The target is an HU family DNA-binding protein from Fusobacterium sp., or possibly one domain of it.

Target sequence: MTTKQDLIIFYSELNGIKDLDEAERRIDRFIAALSEALKIDDKITFMNFGTFEVKETKERDIVDPKDSTNIIHAEPRKYVKFKVSKSLEDTLCLEN

Its site is a largely hydrophobic surface where helices meet strands, with polar and charged groups around the rim. The binder is a three-helix minibinder of 70 residues.

Starting design: MDEAYERAREELHRFARDFGQGVERVGDPRTRERIEETAARALAEALGMDEDSARELVEALLAFFRQMRS

Predicted structure:
Amino acid sequence: MTTKQDLIIFYSELNGIKDLDEAERRIDRFIAALSEALKIDDKITFMNFGTFEVKETKERDIVDPKDSTNIIHAEPRKYVKFKVSKSLEDTLCLEN
Amino acid sequence: MDEAYERAREELHRFARDFGQGVERVGDPRTRERIEETAARALAEALGMDEDSARELVEALLAFFRQMRS
Repeated sequence: MTTKQDLIIFYSELNGIKDLDEAERRIDRFIAALSEALKIDDKITFMNFGTFEVKETKERDIVDPKDSTNIIHAEPRKYVKFKVSKSLEDTLCLEN
Repeated sequence: MDEAYERAREELHRFARDFGQGVERVGDPRTRERIEETAARALAEALGMDEDSARELVEALLAFFRQMRS
């Protein structure tokens, strides 16, 4: 069972969604909307929430620390970094 | 760009509301923590995020929901 499937199950149970396909569609809609926006602009800031930014890892070969004869080739990959906005972070520090 | 940005903002608000209200219904802190970790891992995989960013995103979703509720 994938981590995404676990989230779908939790999301459906927490919100009383009987149709797991509908729960999956709601999660996928969120993921797709963010992904589409980030394909157009590498850095997107949502006011009072945070900033998503596309970054890239460097290609490298690393030696497996448990098996020195095993070399792990790490190809360059894009990844998304998220940083919460200062305004929202400040509310996390305040008592309700 | 404006359309893609606005769609993402709309879906962010909707997901934060649905996820946040669901998590708030969970009374057991350990179960709540497990759900948050599951969400972080799922979002990290789906969006290609590092784990720290995904955890911060989940925290932000919950904080954002609490502001919408007030």

All structures and outcomes here are unverified predictions from a structural model, and none is a measurement. Each mutant is built from the working design, the best so far, and compared with it. Changes always refer to the binder.

## Mutant 1

The changes are R41->H in helix 2 and E56->D in helix 3. R41 rests against target T3, while E56 lies along target F82, K83 and V84 and hydrogen-bonds to the V84 backbone.

Predicted affinity is essentially unchanged, so the starting design stays. H41 still meets T3, but the shorter D56 reaches only F82, suggesting that the hydrogen bond is dispensable.

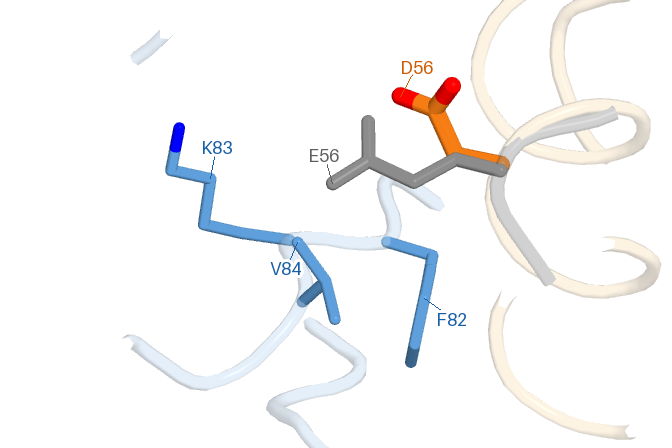
E56->D beside target F82, K83 and V84, with the old side chain gray, the new one orange and target residues blue. In every panel, a dashed line is a polar contact in that particular model; only those that persist from model to model count as bonds in the text.

## Mutant 2

This mutant combines A4->Y, R7->L and L12->R in helix 1 with L43->A in helix 2. On the target, A4 touches A37, R7 touches A33 and forms a salt bridge with E36, L12 sits among F30, F46 and F49, and L43 meets F30.

The combination is predicted to be severely damaging and is dropped. The model cannot place this binder reliably, so its contacts are unknown. Burying the charge of R12 among phenylalanines is a plausible cause, though any of the four changes could contribute.

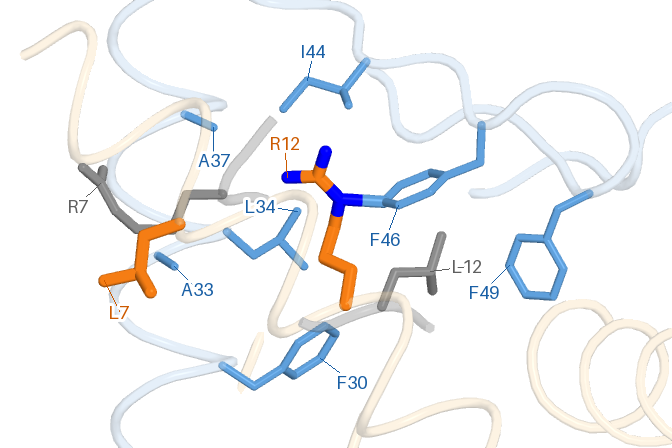
L12->R and R7->L with target residues including F30, A33, F46 and F49.

## Mutant 3

Here the changes are M1->F, V23->F, R34->N and A42->G. M1, at the binder's tip, contacts target I40, D41 and I44. V23 grazes target L14, R34 has no stable partner, and A42 in helix 2 sits against target T3 and L7.

Predicted affinity decreases, and the changes are discarded. F1 has no lasting contact, while F23 and N34 only brush target L14 and F10, respectively. G42 nearly loses T3 and L7. Glycine both removes packing surface and tends to destabilize helices, making it a reasonable suspect.

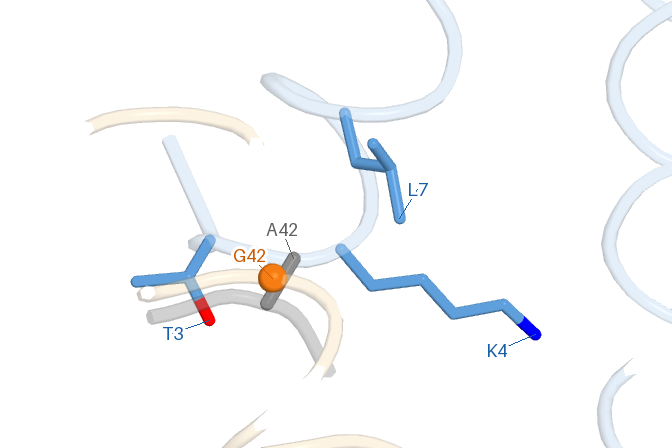
A42->G near target T3, K4 and L7.

## Mutant 4

L12->M, L47->V, M49->F and L57->Y all alter hydrophobic contacts. L12 touches target F30, F46 and F49, and L47 touches target I31 and L34. M49, in a loop, meets target V80 and F82, while L57 in helix 3 meets target F49, F52 and F82.

The set is predicted to be tolerated, without displacing the working design. M12 loses target F30 and V47 loses I31, but Y57 adds F30 and L34, and the binder's new F49 adds L34 and F52. The larger rings may make up for contacts lost nearby.

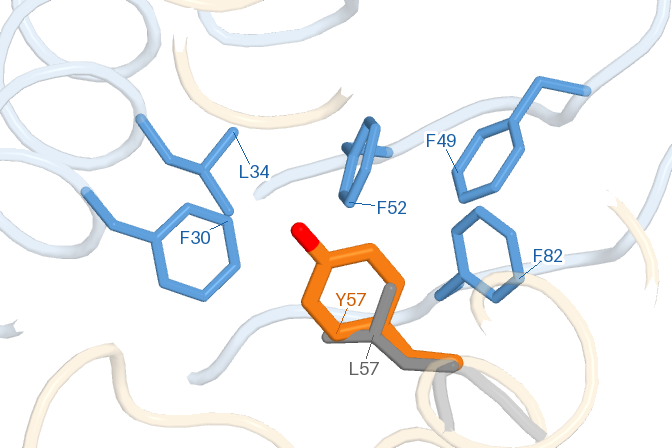
L57->Y among target F30, L34, F49, F52 and F82.

## Mutant 5

L43->F and L47->M both fall in helix 2, where L43 contacts target F30 and L47 contacts target I31 and L34.

In silico, this mutant ties with the working design, which stays. F43 keeps F30, and M47 keeps L34 while trading I31 for F52. One hydrophobic arrangement seems to replace another of similar worth.

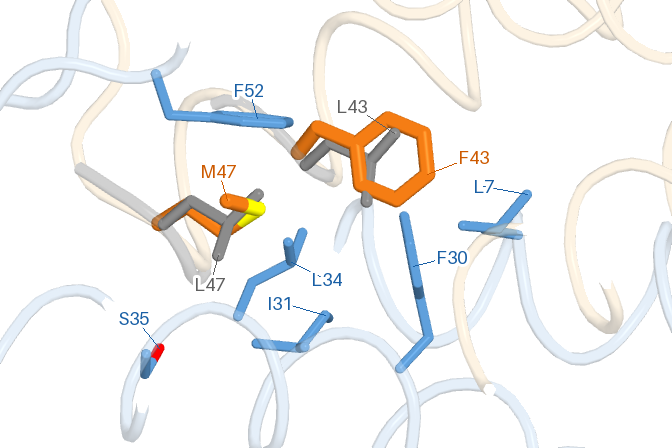
L47->M and L43->F with target residues including F30, I31, L34 and F52.

## Mutant 6

The changes are Y5->A, I35->Y, A42->V and Q67->N. Y5 lies against target I44 and F46 and hydrogen-bonds to the T45 backbone. In helix 2, I35 touches target F10 and L14, and A42 touches T3 and L7. Q67 meets target L88.

Predicted affinity increases, and all four changes enter the working design. Y35 spans target L7, F10, Y11 and L14, and V42 adds K4. A5 keeps only faint contacts, and N67 shifts to target T91. Fuller coverage of the target's first helix probably outweighs the loss of Y5, although no change is tested alone.

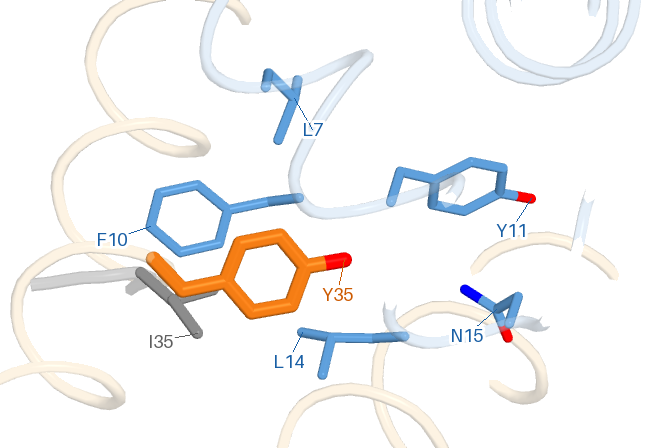
I35->Y beside target L7, F10, Y11, L14 and N15.

## Mutant 7

R9->F replaces a helix 1 residue that leans on target F46, and N67->R replaces a helix 3 residue touching target T91.

Predicted affinity holds level, so neither change is kept. F9 still meets F46, and R67 hydrogen-bonds to T91 and the backbone of target S87. Such bonds at the rim compete with water, which may limit their value. Binder A8, T31 and F64 also each lose a contact.

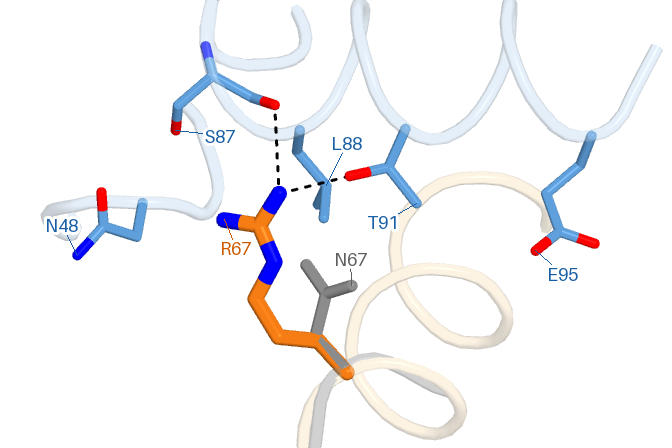
N67->R near target S87, L88 and T91.

## Mutant 8

This mutant pairs R7->V with L57->Y. R7 now only skims target R29 and A33, while L57 sits against target F49, F52 and F82.

It underperforms badly in silico and is set aside. V7 skims A33 and Y57 adds target F30, so the contacts do not explain the drop. Y57 is tolerated in mutant 4, where its neighbors differ and binder position 47 is smaller. It may be crowded here, or valine, a poor helix former, may unsettle helix 1.

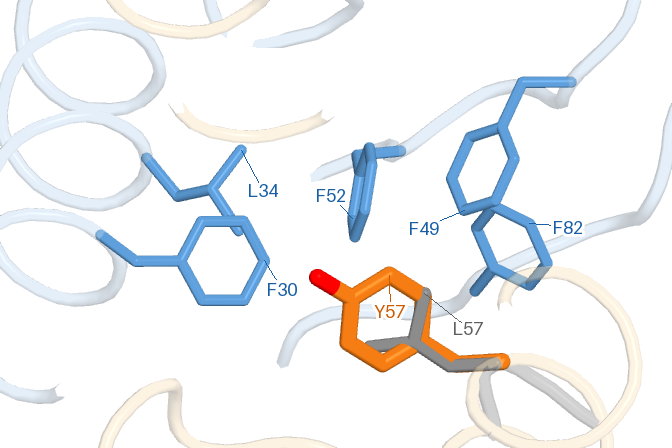
L57->Y with target F30, L34, F49, F52 and F82.

## Mutant 9

R9->F returns, this time with T38->L in helix 2. R9 contacts target F46, and T38 contacts target D6 and L7.

The pair is predicted to be advantageous, and both changes join the working design. F9 stays on F46, while L38 holds D6 and L7 and also reaches F10. Elsewhere, binder R34 gains a salt bridge to D6 and binder L12 reaches target F52. Since F9 brings no net gain in mutant 7, leucine's fit against the hydrophobic L7 and F10 is the likelier explanation.

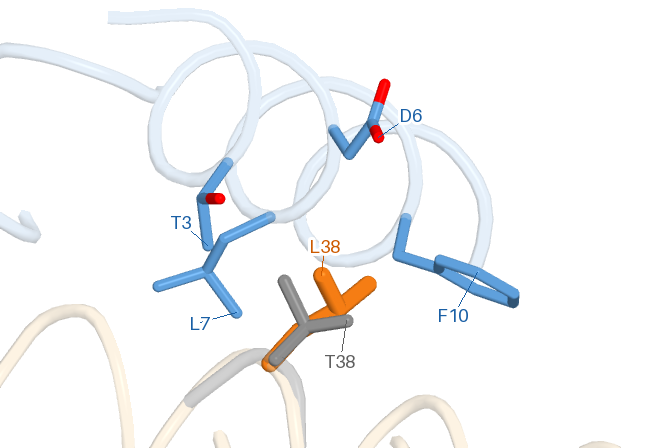
T38->L beside target T3, D6, L7 and F10.

## Mutant 10

The changes are G22->M in helix 1 and D50->T in the loop before helix 3. G22 lightly contacts target L14 and N15, and D50 forms a salt bridge with target K81.

Predicted affinity decreases, leaving the working design as it is. M22 reaches target F10, Y11 and L14, but binder Y35 loses L7, T31 loses F10 and R34 loses D6. Methionine may be competing for space that helix 2 already uses. T50 also gives up the salt bridge.

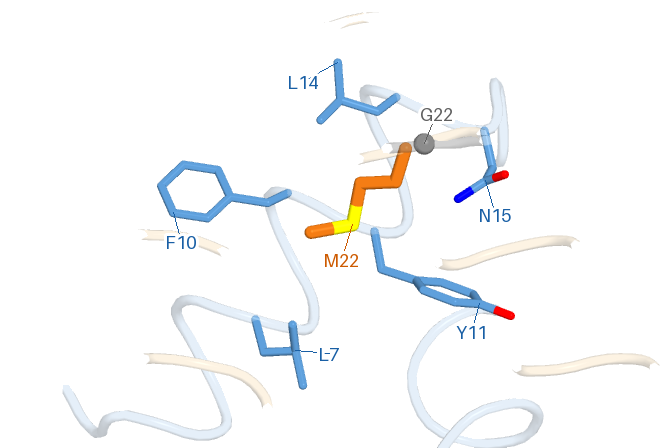
G22->M near target L7, F10, Y11, L14 and N15.

## Mutant 11

L38->K, R41->P and A46->Q alter helix 2, and L57->F alters helix 3. On the target, L38 covers D6, L7 and F10, R41 meets T3, A46 meets I31, and L57 touches F49, F52 and F82.

A steep decrease in predicted affinity rules this mutant out. K38 forms a salt bridge with D6 but leaves L7 and F10, and P41 loses T3. Q46 keeps I31, and F57 adds target F30. Lost hydrophobic packing and a helix-breaking proline are both likely costs.

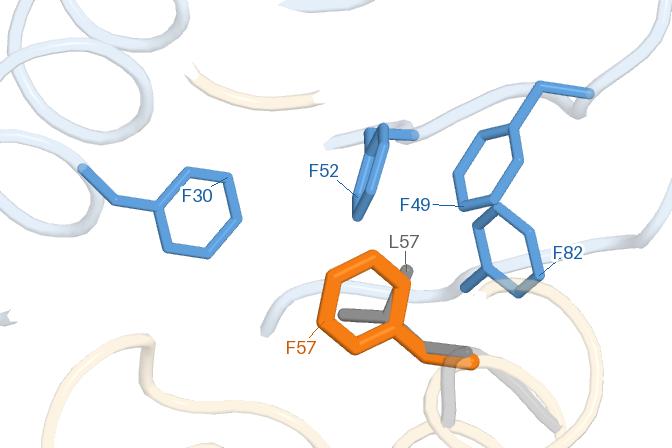
L57->F among target F30, F49, F52 and F82.

## Mutant 12

E3->R changes a helix 1 residue with no consistent target contact, and L43->I changes one that touches target F30 and I31.

Both are predicted to be tolerated, but neither is adopted. R3 also stays clear of the target, which probably makes the charge reversal harmless. I43 loses I31 yet keeps a hydrophobic contact with F30, apparently enough here.

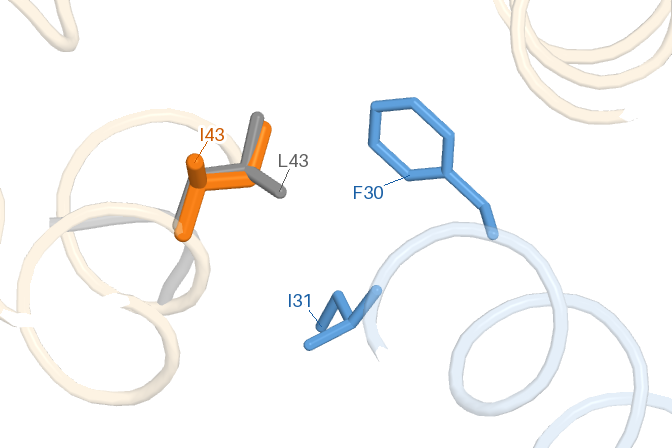
L43->I beside target F30 and I31.

## Mutant 13

This mutant carries D18->S, R41->L, L47->M and S53->K. D18 hydrogen-bonds to target Y11, R41 meets T3, and L47 touches target L34 and S35. S53 lies against target K81 and F82, hydrogen-bonding to the F82 backbone.

Predicted affinity hardly moves, and the working design stands. S18 preserves the Y11 bond and adds a backbone bond to target N15. L41 keeps T3, M47 keeps L34, and K53 only grazes F82. These positions seem to allow some latitude, though gains could mask losses.

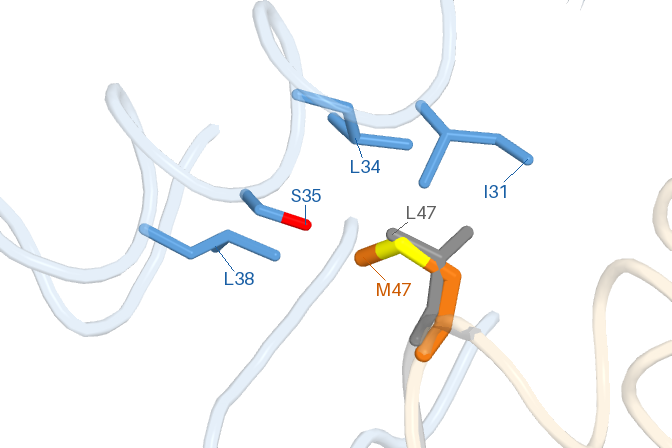
L47->M with target I31, L34, S35 and L38.

## Mutant 14

The changes are D2->V, R41->T, V42->F and L43->Y. D2 sits near the like charge of target D41. In helix 2, R41 meets target T3, V42 touches T3, K4 and L7, and L43 touches target F30 and I31.

This mutant falls far short of the working design in silico and is rejected. V2 has no stable contact and T41 keeps T3. F42 leaves T3 and extends to target I27 and I31, while Y43 almost loses F30 and I31. Phenylalanine at 43 is tolerated in mutant 5, so the trouble may be tyrosine's hydroxyl or crowding between two adjacent rings.

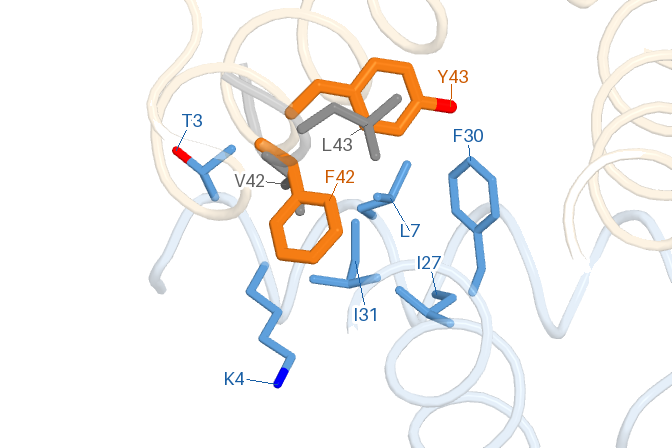
V42->F and L43->Y with target T3, K4, L7, I27, F30 and I31.

## Mutant 15

Y35->I restores the starting residue and is paired with N67->R. Y35 covers target L7, F10, Y11 and L14, whereas N67 now just brushes target L88 and T91.

The pair is predicted to be damaging and is not kept. R67 touches L88 and again hydrogen-bonds to S87 and T91, but I35 holds only F10. Because R67 is tolerated in mutant 7, losing the broad tyrosine ring is the probable cause.

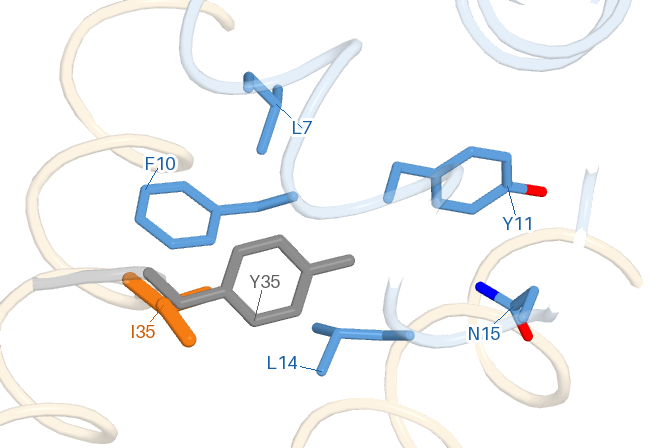
Y35->I beside target L7, F10, Y11, L14 and N15.

## Mutant 16

G22->M is now combined with E36->K in helix 2. G22 skims target L14 and N15, and binder E36 has no regular partner on the target.

The mutant underperforms in silico, so the working design remains. K36 finds no partner either. M22 touches target L7, F10, Y11 and L14, but binder T31, R34 and Y35 lose the same contacts as in mutant 10. The repetition supports the idea that methionine crowds helix 2.

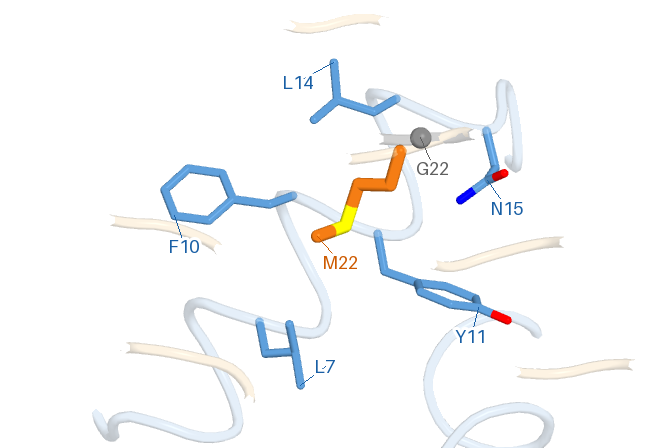
G22->M with target L7, F10, Y11, L14 and N15.

## Mutant 17

Here the changes are E11->Q, Y35->D, G48->S and A60->V. Binder E11 lies against target R29, F30 and A33, with a salt bridge to R29. Y35 covers target L7, F10, Y11 and L14. G48 makes a backbone hydrogen bond with target V80, and A60 touches target F49 and F82.

Predicted affinity decreases sharply, and the set is discarded. Q11 keeps its packing without the salt bridge, S48 keeps the backbone bond, and V60 adds target V84. D35 retains only F10, and placing a charge on this hydrophobic patch is probably the largest cost.

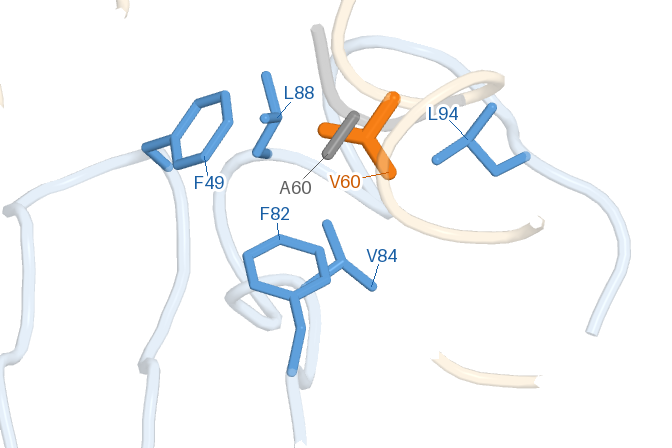
A60->V near target F49, F82, V84, L88 and L94.

## Mutant 18

Y35->I and E36->K change neighbors in helix 2. Y35 spans target L7, F10, Y11 and L14, while E36 makes no sustained target contact.

Predicted affinity decreases, and neither change is carried forward. K36 stays out of contact and I35 again reaches only F10. As in mutant 15, binder T31 loses F10 and R34 loses D6, suggesting that tyrosine also helps seat the surrounding helix.

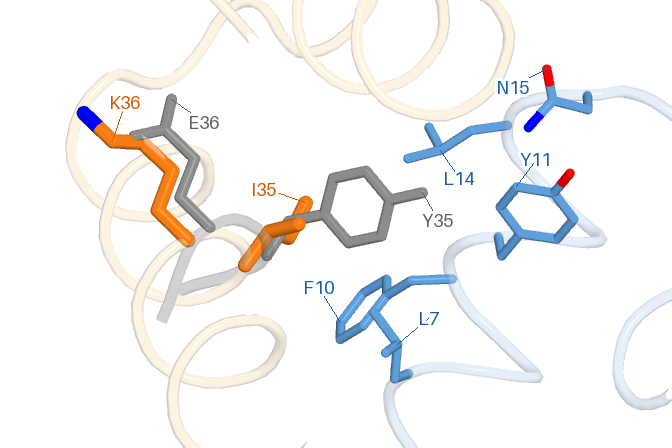
Y35->I and E36->K with target L7, F10, Y11, L14 and N15.

## The overall design

The best design is mutant 9, which carries Y5->A, R9->F, I35->Y, T38->L, A42->V and Q67->N. It outperforms the starting design in silico, and its interface is modelled with confidence.

Final design: MDEAAERAFEELHRFARDFGQGVERVGDPRTRERYEELAARVLAEALGMDEDSARELVEALLAFFRNMRS

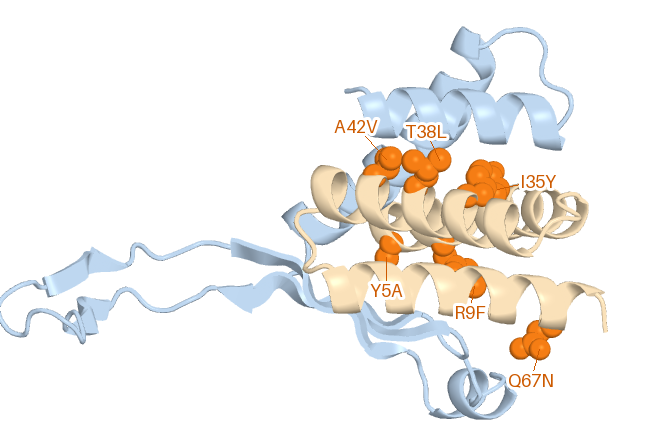
The whole final complex, with the target pale blue, the binder pale orange and side chains that differ from the start as orange spheres.

The predictions favor broad hydrophobic coverage of the target's first helix, around L7, F10, Y11 and L14. In the binder, that means a large aromatic such as tyrosine at 35, leucine at 38 and a compact side chain such as valine at 42, with glycine at 22 leaving room. The evidence is strongest for position 35, though every comparison involves several changes.

The modelled core also needs nonpolar binder residues at 12, 43, 47, 49 and 57, facing target F30, L34, F46, F49, F52 and F82, where several hydrophobic swaps are tolerated. Binder G48 bonds to the target's V80 backbone, and E11, R34 and D50 pair with target R29, D6 and K81. Extra hydrogen bonds at the rim bring no evident predicted gain.

The predictions argue against charges at binder positions 12, 35 and 38, glycine or proline in the middle of helix 2, and bulky side chains where the binder already fills the space. They also suggest caution in replacing R7 or enlarging L57, whose effects remain entangled with other changes.